Target, a fimbrial protein from Enterobacter: MLYTPCAIDLDSRDQTIDMGDTPVSEIATKGYGPTRAFTVRLINCLMLPTPGNSKYDSEYYQITFEPMIGTERFSVHGDAQGIELAIRDIDGNIAAPGVAFPAREVTAGSMNLNYSLQLVSNGQPLKAGDYQSLIRFRMDYY

Starting binder, a 70-residue minibinder: MKYYNITVKADGIYPEEDVEDVEPEFDEDKNFWGTVVFKDGSAKISKNGEIVAELNPKQAKVFLKAYRAR

The site is a long groove between target strands. The binder's first strand lies in it, pairing through its backbone with target R13 to M19 on one side and S133 to F137 on the other. The following binder loop runs along target G20 to S25, and later strands cover the region around target A28 and L126. All structures and outcomes here are computed, and none is measured by experiment. Each trial modifies the best design so far, called the parent.

In trial 1, E16->Y with F26->L appears to impair predicted binding greatly. In the parent, binder E16 rests against target P23 and hydrogen-bonds to S25 and the backbone at V24 and S25, while binder F26 touches target G123. Tyrosine may be unable to replace a carboxylate that accepts bonds from that backbone. The variant has no reliable modelled placement, however, so its contacts cannot be checked.

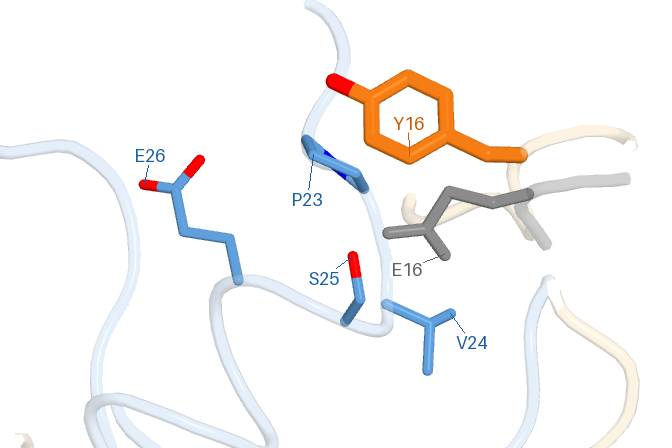
E16->Y beside target P23, V24, S25 and E26, with the old side chain gray, the new one orange and target residues blue. Throughout, dashed lines are the polar contacts of just the one model drawn; the text counts only contacts that most of the models share.

Trial 2 puts I13->L and Y14->K into the binder, and predicted affinity falls sharply. Both loop positions keep their backbone hydrogen bonds. Leucine still meets target A80, I83 and A128 but trades I27 for T22 and V24. Lysine keeps target D21 and gives up the ring's packing on T22 and P23. Side-chain fit probably matters here, even with the backbone bonds intact.

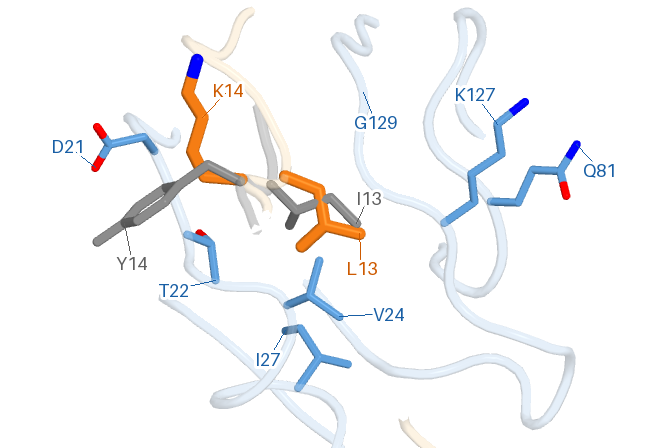
I13->L and Y14->K near target D21, T22, V24 and I27.

Trial 3, Y3->L with I13->N, gives a large predicted affinity loss, and the model cannot place the binder confidently. Binder Y3 normally lies against target R136 to R138 and hydrogen-bonds to E66 and R138, which a leucine side chain cannot do. Asparagine brings a polar amide to the hydrophobic pocket around target I27 and I83. Either replacement could be responsible.

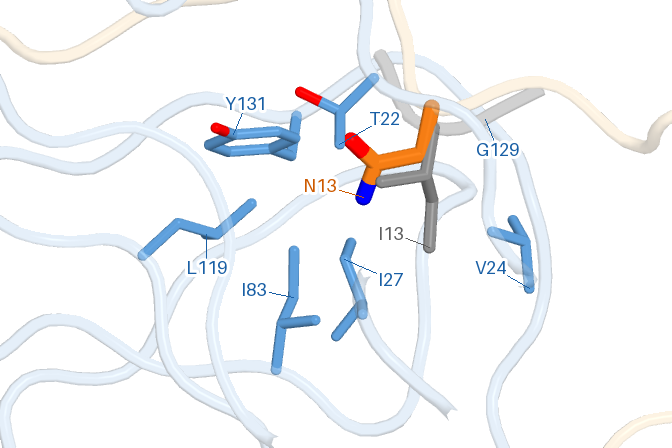
I13->N among target V24, I27, I83, L119 and Y131.

Trial 4 pairs K2->Q with K9->H and is predicted to bind more loosely than the parent. Binder position 2 only grazes target F137 and R138 in either form. In the first strand, H9 keeps the backbone pairing and target D18 but loses T16. Nearby, binder A10 gains contact with target M19 and Y131, while binder I6, T7 and D11 lose some packing. Lysine's reach and positive charge may suit the surface beside D18 better.

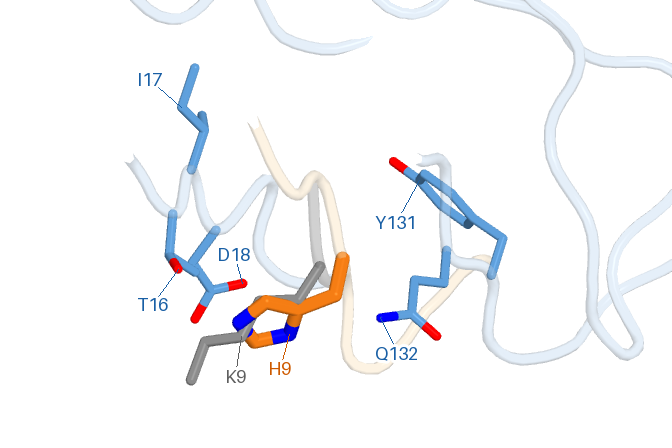
K9->H beside target T16, I17 and D18.

In trial 5, V8->G with E16->Q appears to weaken modelled binding severely, leaving no dependable pose. Binder V8 points into the groove against target M19, L85, L117 and S133. Glycine would leave that space empty and make the strand more flexible. Glutamine removes the charge at binder position 16, a further possible cost.

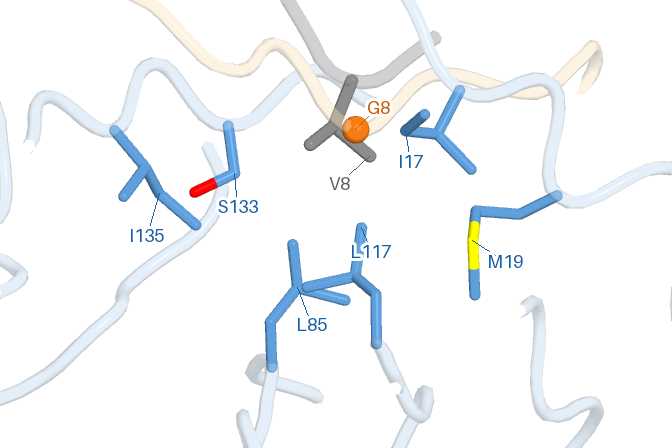
V8->G among target M19, L85, L117 and S133.

When trial 6 introduces G12->A and Y14->L, predicted affinity drops steeply. Binder A12 keeps its backbone bond to target T22 but exchanges the one to G20 for a bond to D21, and binder L14 misses target P23. Binder D11 now sits near the like-charged target D18, and binder I6, T7 and V8 lose some packing. The added methyl may distort a loop that favors glycine, though the lost ring could contribute too.

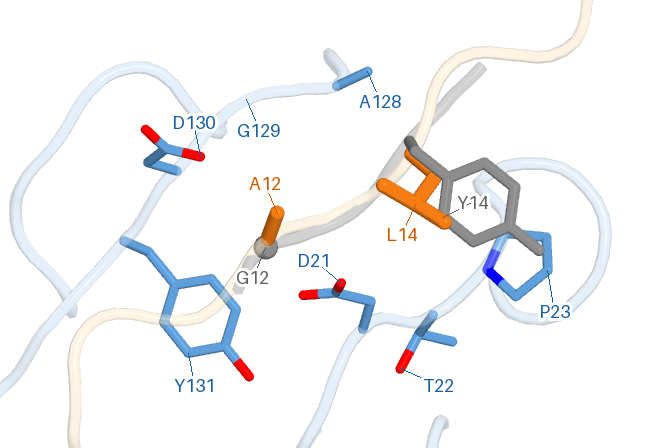
G12->A and Y14->L near target D21, T22, P23 and Y131.

Trial 7, I6->V with Y14->S, brings a large loss in predicted affinity. The shorter V6 still touches target I17 and F137 but no longer packs against F38, F65 or I135, suggesting an underfilled groove. Binder S14 hydrogen-bonds to target D21 but loses all the packing that tyrosine provides. The new polar bond does not appear to offset these losses.

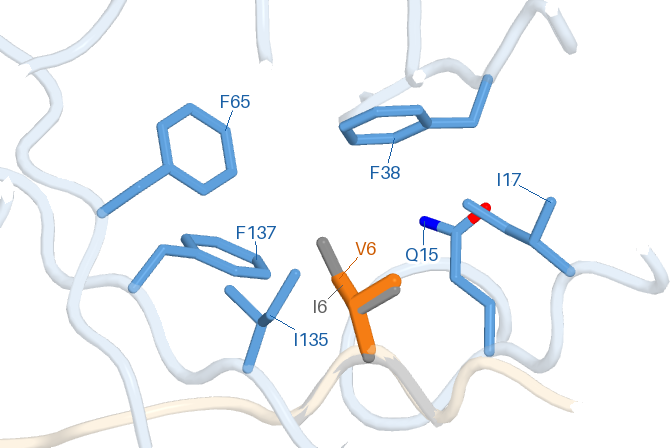
I6->V among target I17, F38, F65, I135 and F137.

Trial 8 combines Y14->L with G49->D and is expected to be far looser than the parent, with no trustworthy placement. Besides removing the ring again, it alters a binder loop glycine whose backbone bonds to target T29. Aspartate may resist the conformation that bond needs, but its effect is not isolated.

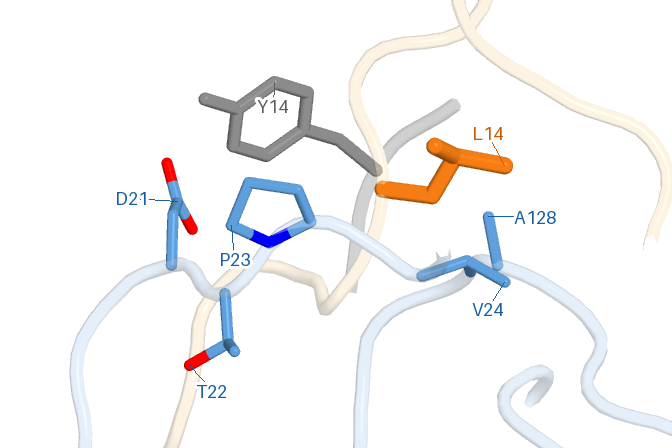
Y14->L beside target D21, T22, P23 and V24.

In trial 9, K9->T with Y14->P appears to damage predicted binding badly, and no settled pose emerges. Threonine lacks the length and charge that binder K9 offers target T16 and D18. Proline has no backbone NH, so it probably disrupts the pairing of binder position 14 with target T22 and V24, as well as removing the aromatic surface.

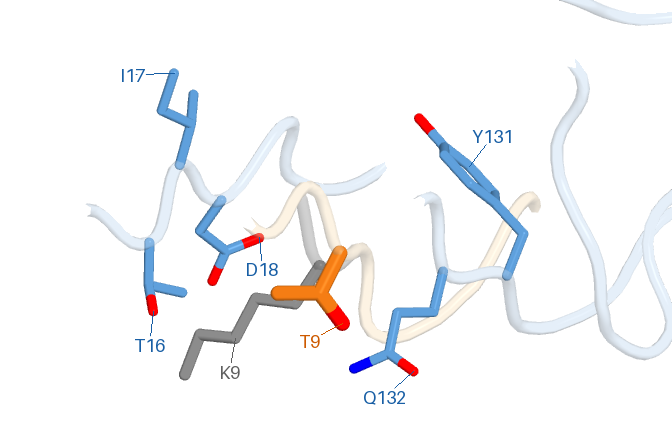
K9->T beside target T16, I17 and D18.

With M1->Q and V8->I in trial 10, predicted affinity holds about level, and the parent stays. Binder Q1 rests on target R138 as methionine does. Binder I8 keeps target L85, L117 and S133 and trades M19 for I135, while binder N5 loses its contact with target D14. This part of the groove seems to accept a slightly larger branched hydrophobe without rewarding it.

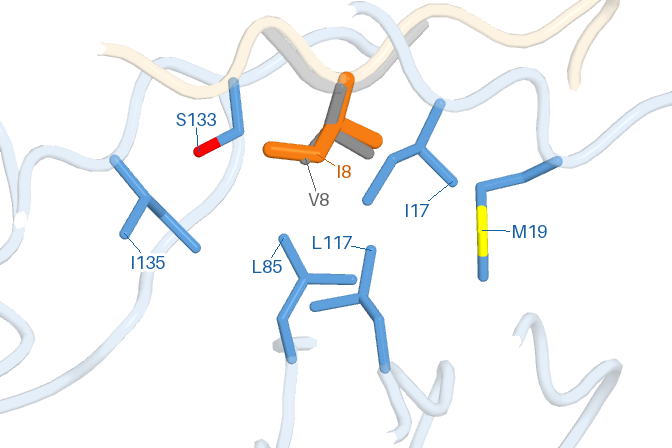
V8->I among target M19, L85, L117, S133 and I135.

Trial 11, K2->E with E23->Y, gives a predicted affinity gain and becomes the new parent. Binder position 2 still only brushes target F137 and R138, and position 23, in the second strand, has no persistent target contact before or after. The contacts do not explain the gain. A better charge match with R138 or a steadier binder strand is conceivable.

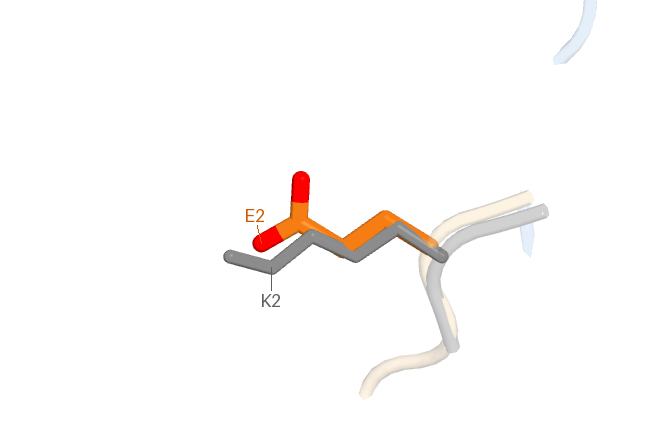
K2->E, with no target residue close enough to be drawn.

Trial 12 adds Y3->F and G34->V, and is predicted to be much looser than this parent, with no reliable pose. Phenylalanine retains the ring that lies against target E66 and R136 to R138, losing only the hydroxyl. Binder G34, in the third strand, just skims target A28, so valine might crowd that spot or strain the binder's fold. The result cannot establish that the hydroxyl is needed.

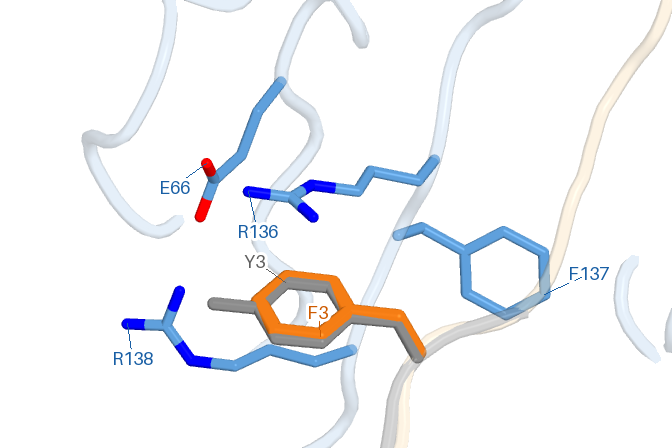
Y3->F beside target E66, R136, F137 and R138.

In trial 13, Y4->H with F32->I appears to impair predicted binding. Binder H4 keeps tyrosine's contacts with target I8, R13 and F137. The visible change is in the third strand, where I32 retains target K30 and G31 but loses A28, T29 and S121. Binder S46 also loses its hydrogen bond to target T29, and the packing of binder I13 shifts. This points toward the missing phenyl ring, without clearing histidine.

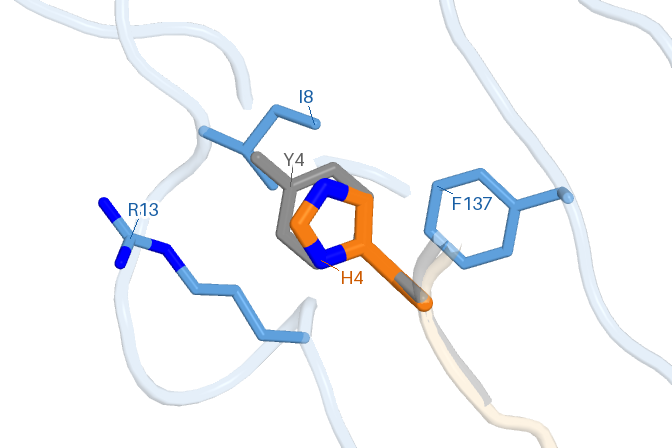
Y4->H beside target I8, R13 and F137.

When trial 14 introduces D11->N and Y14->P, predicted affinity falls heavily and the binder's placement becomes uncertain. Asparagine should relieve the repulsion between binder D11 and target D21. Any benefit may be hidden by proline, which again removes both a ring and a backbone donor from the loop.

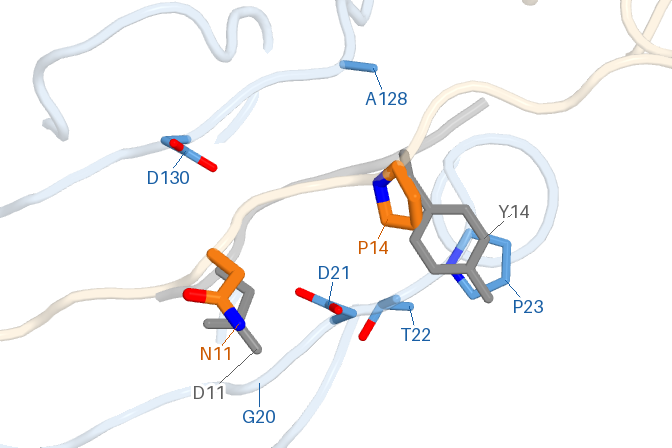
D11->N and Y14->P near target G20, D21, T22 and P23.

Trial 15, I13->T with F32->L, gives a large predicted loss. In the current parent, binder I13 nestles among target V24, I27, I83, L119, A128 and Y131. Threonine adds a hydrogen bond to the target G129 backbone but packs only on Y131. Binder L32 touches only target K30, and the bond from binder S46 to target T29 disappears again. Both smaller side chains seem to leave useful surface uncovered.

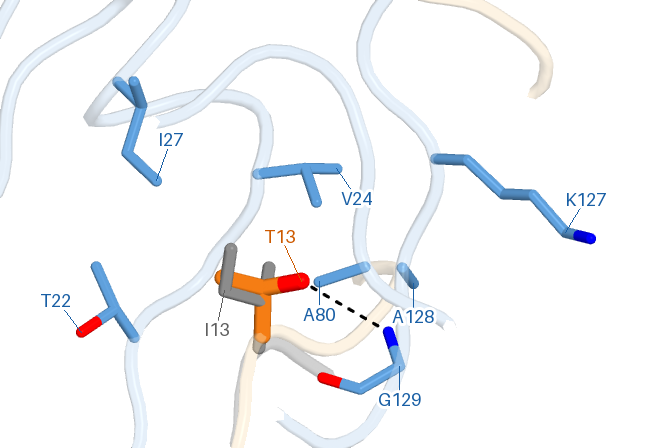
I13->T among target V24, I27, A128 and G129.

Trial 16 makes P24->V and N48->D, is predicted to be tighter than the parent, and is carried forward. In the binder's second strand, valine keeps proline's contact with target L126 and also reaches A28. Binder D48 comes within grazing distance of target T29, while binder F32 loses its packing there. Valine's extra hydrophobic contact and its preference for strands are plausible causes, although aspartate may share the credit.

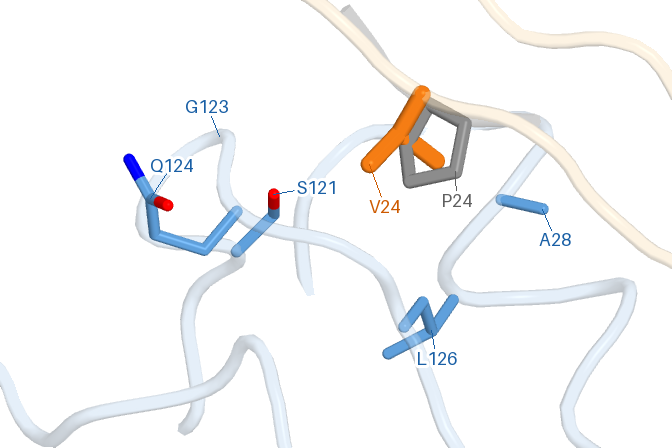
P24->V near target A28, S121, G123 and L126.

The best design overall carries K2->E, E23->Y, P24->V and N48->D. It is predicted to bind far better than the start, with a confidently modelled interface.

Final binder: MEYYNITVKADGIYPEEDVEDVYVEFDEDKNFWGTVVFKDGSAKISKDGEIVAELNPKQAKVFLKAYRAR

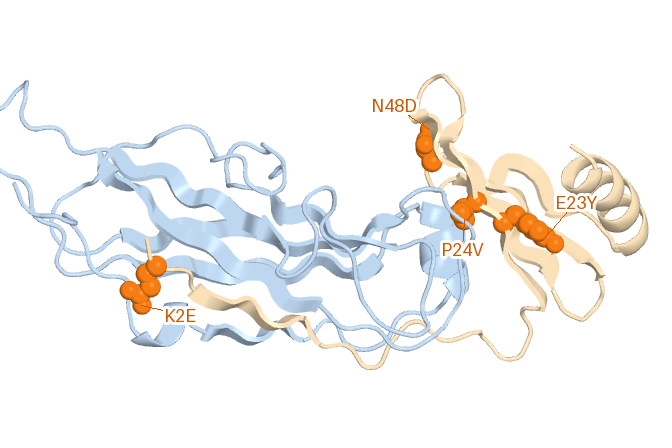
The whole final complex, with the target pale blue, the binder pale orange and side chains that differ from the start as orange spheres.

For this target, the predictions favor a binder strand paired along both edges of the groove and filling it with hydrophobic side chains: isoleucine at binder position 6, and valine or isoleucine at 8. They favor keeping binder Y3, Y4 and K9 along that stretch. In the following loop, they favor glycine at 12, isoleucine at 13 for the pocket around target I27 and I83, tyrosine at 14 against target P23, and glutamate at 16 beside target S25. Farther along, binder F32 and V24 suit the surface around target A28.

The predictions disfavor shrinking buried side chains or making them polar, putting proline into the paired loop, and enlarging binder G12, G34 or G49. Every replacement is tested with a partner, so these single-position preferences are inferences. The predicted gains come from the margins of the interface, with the first strand and its loop left intact.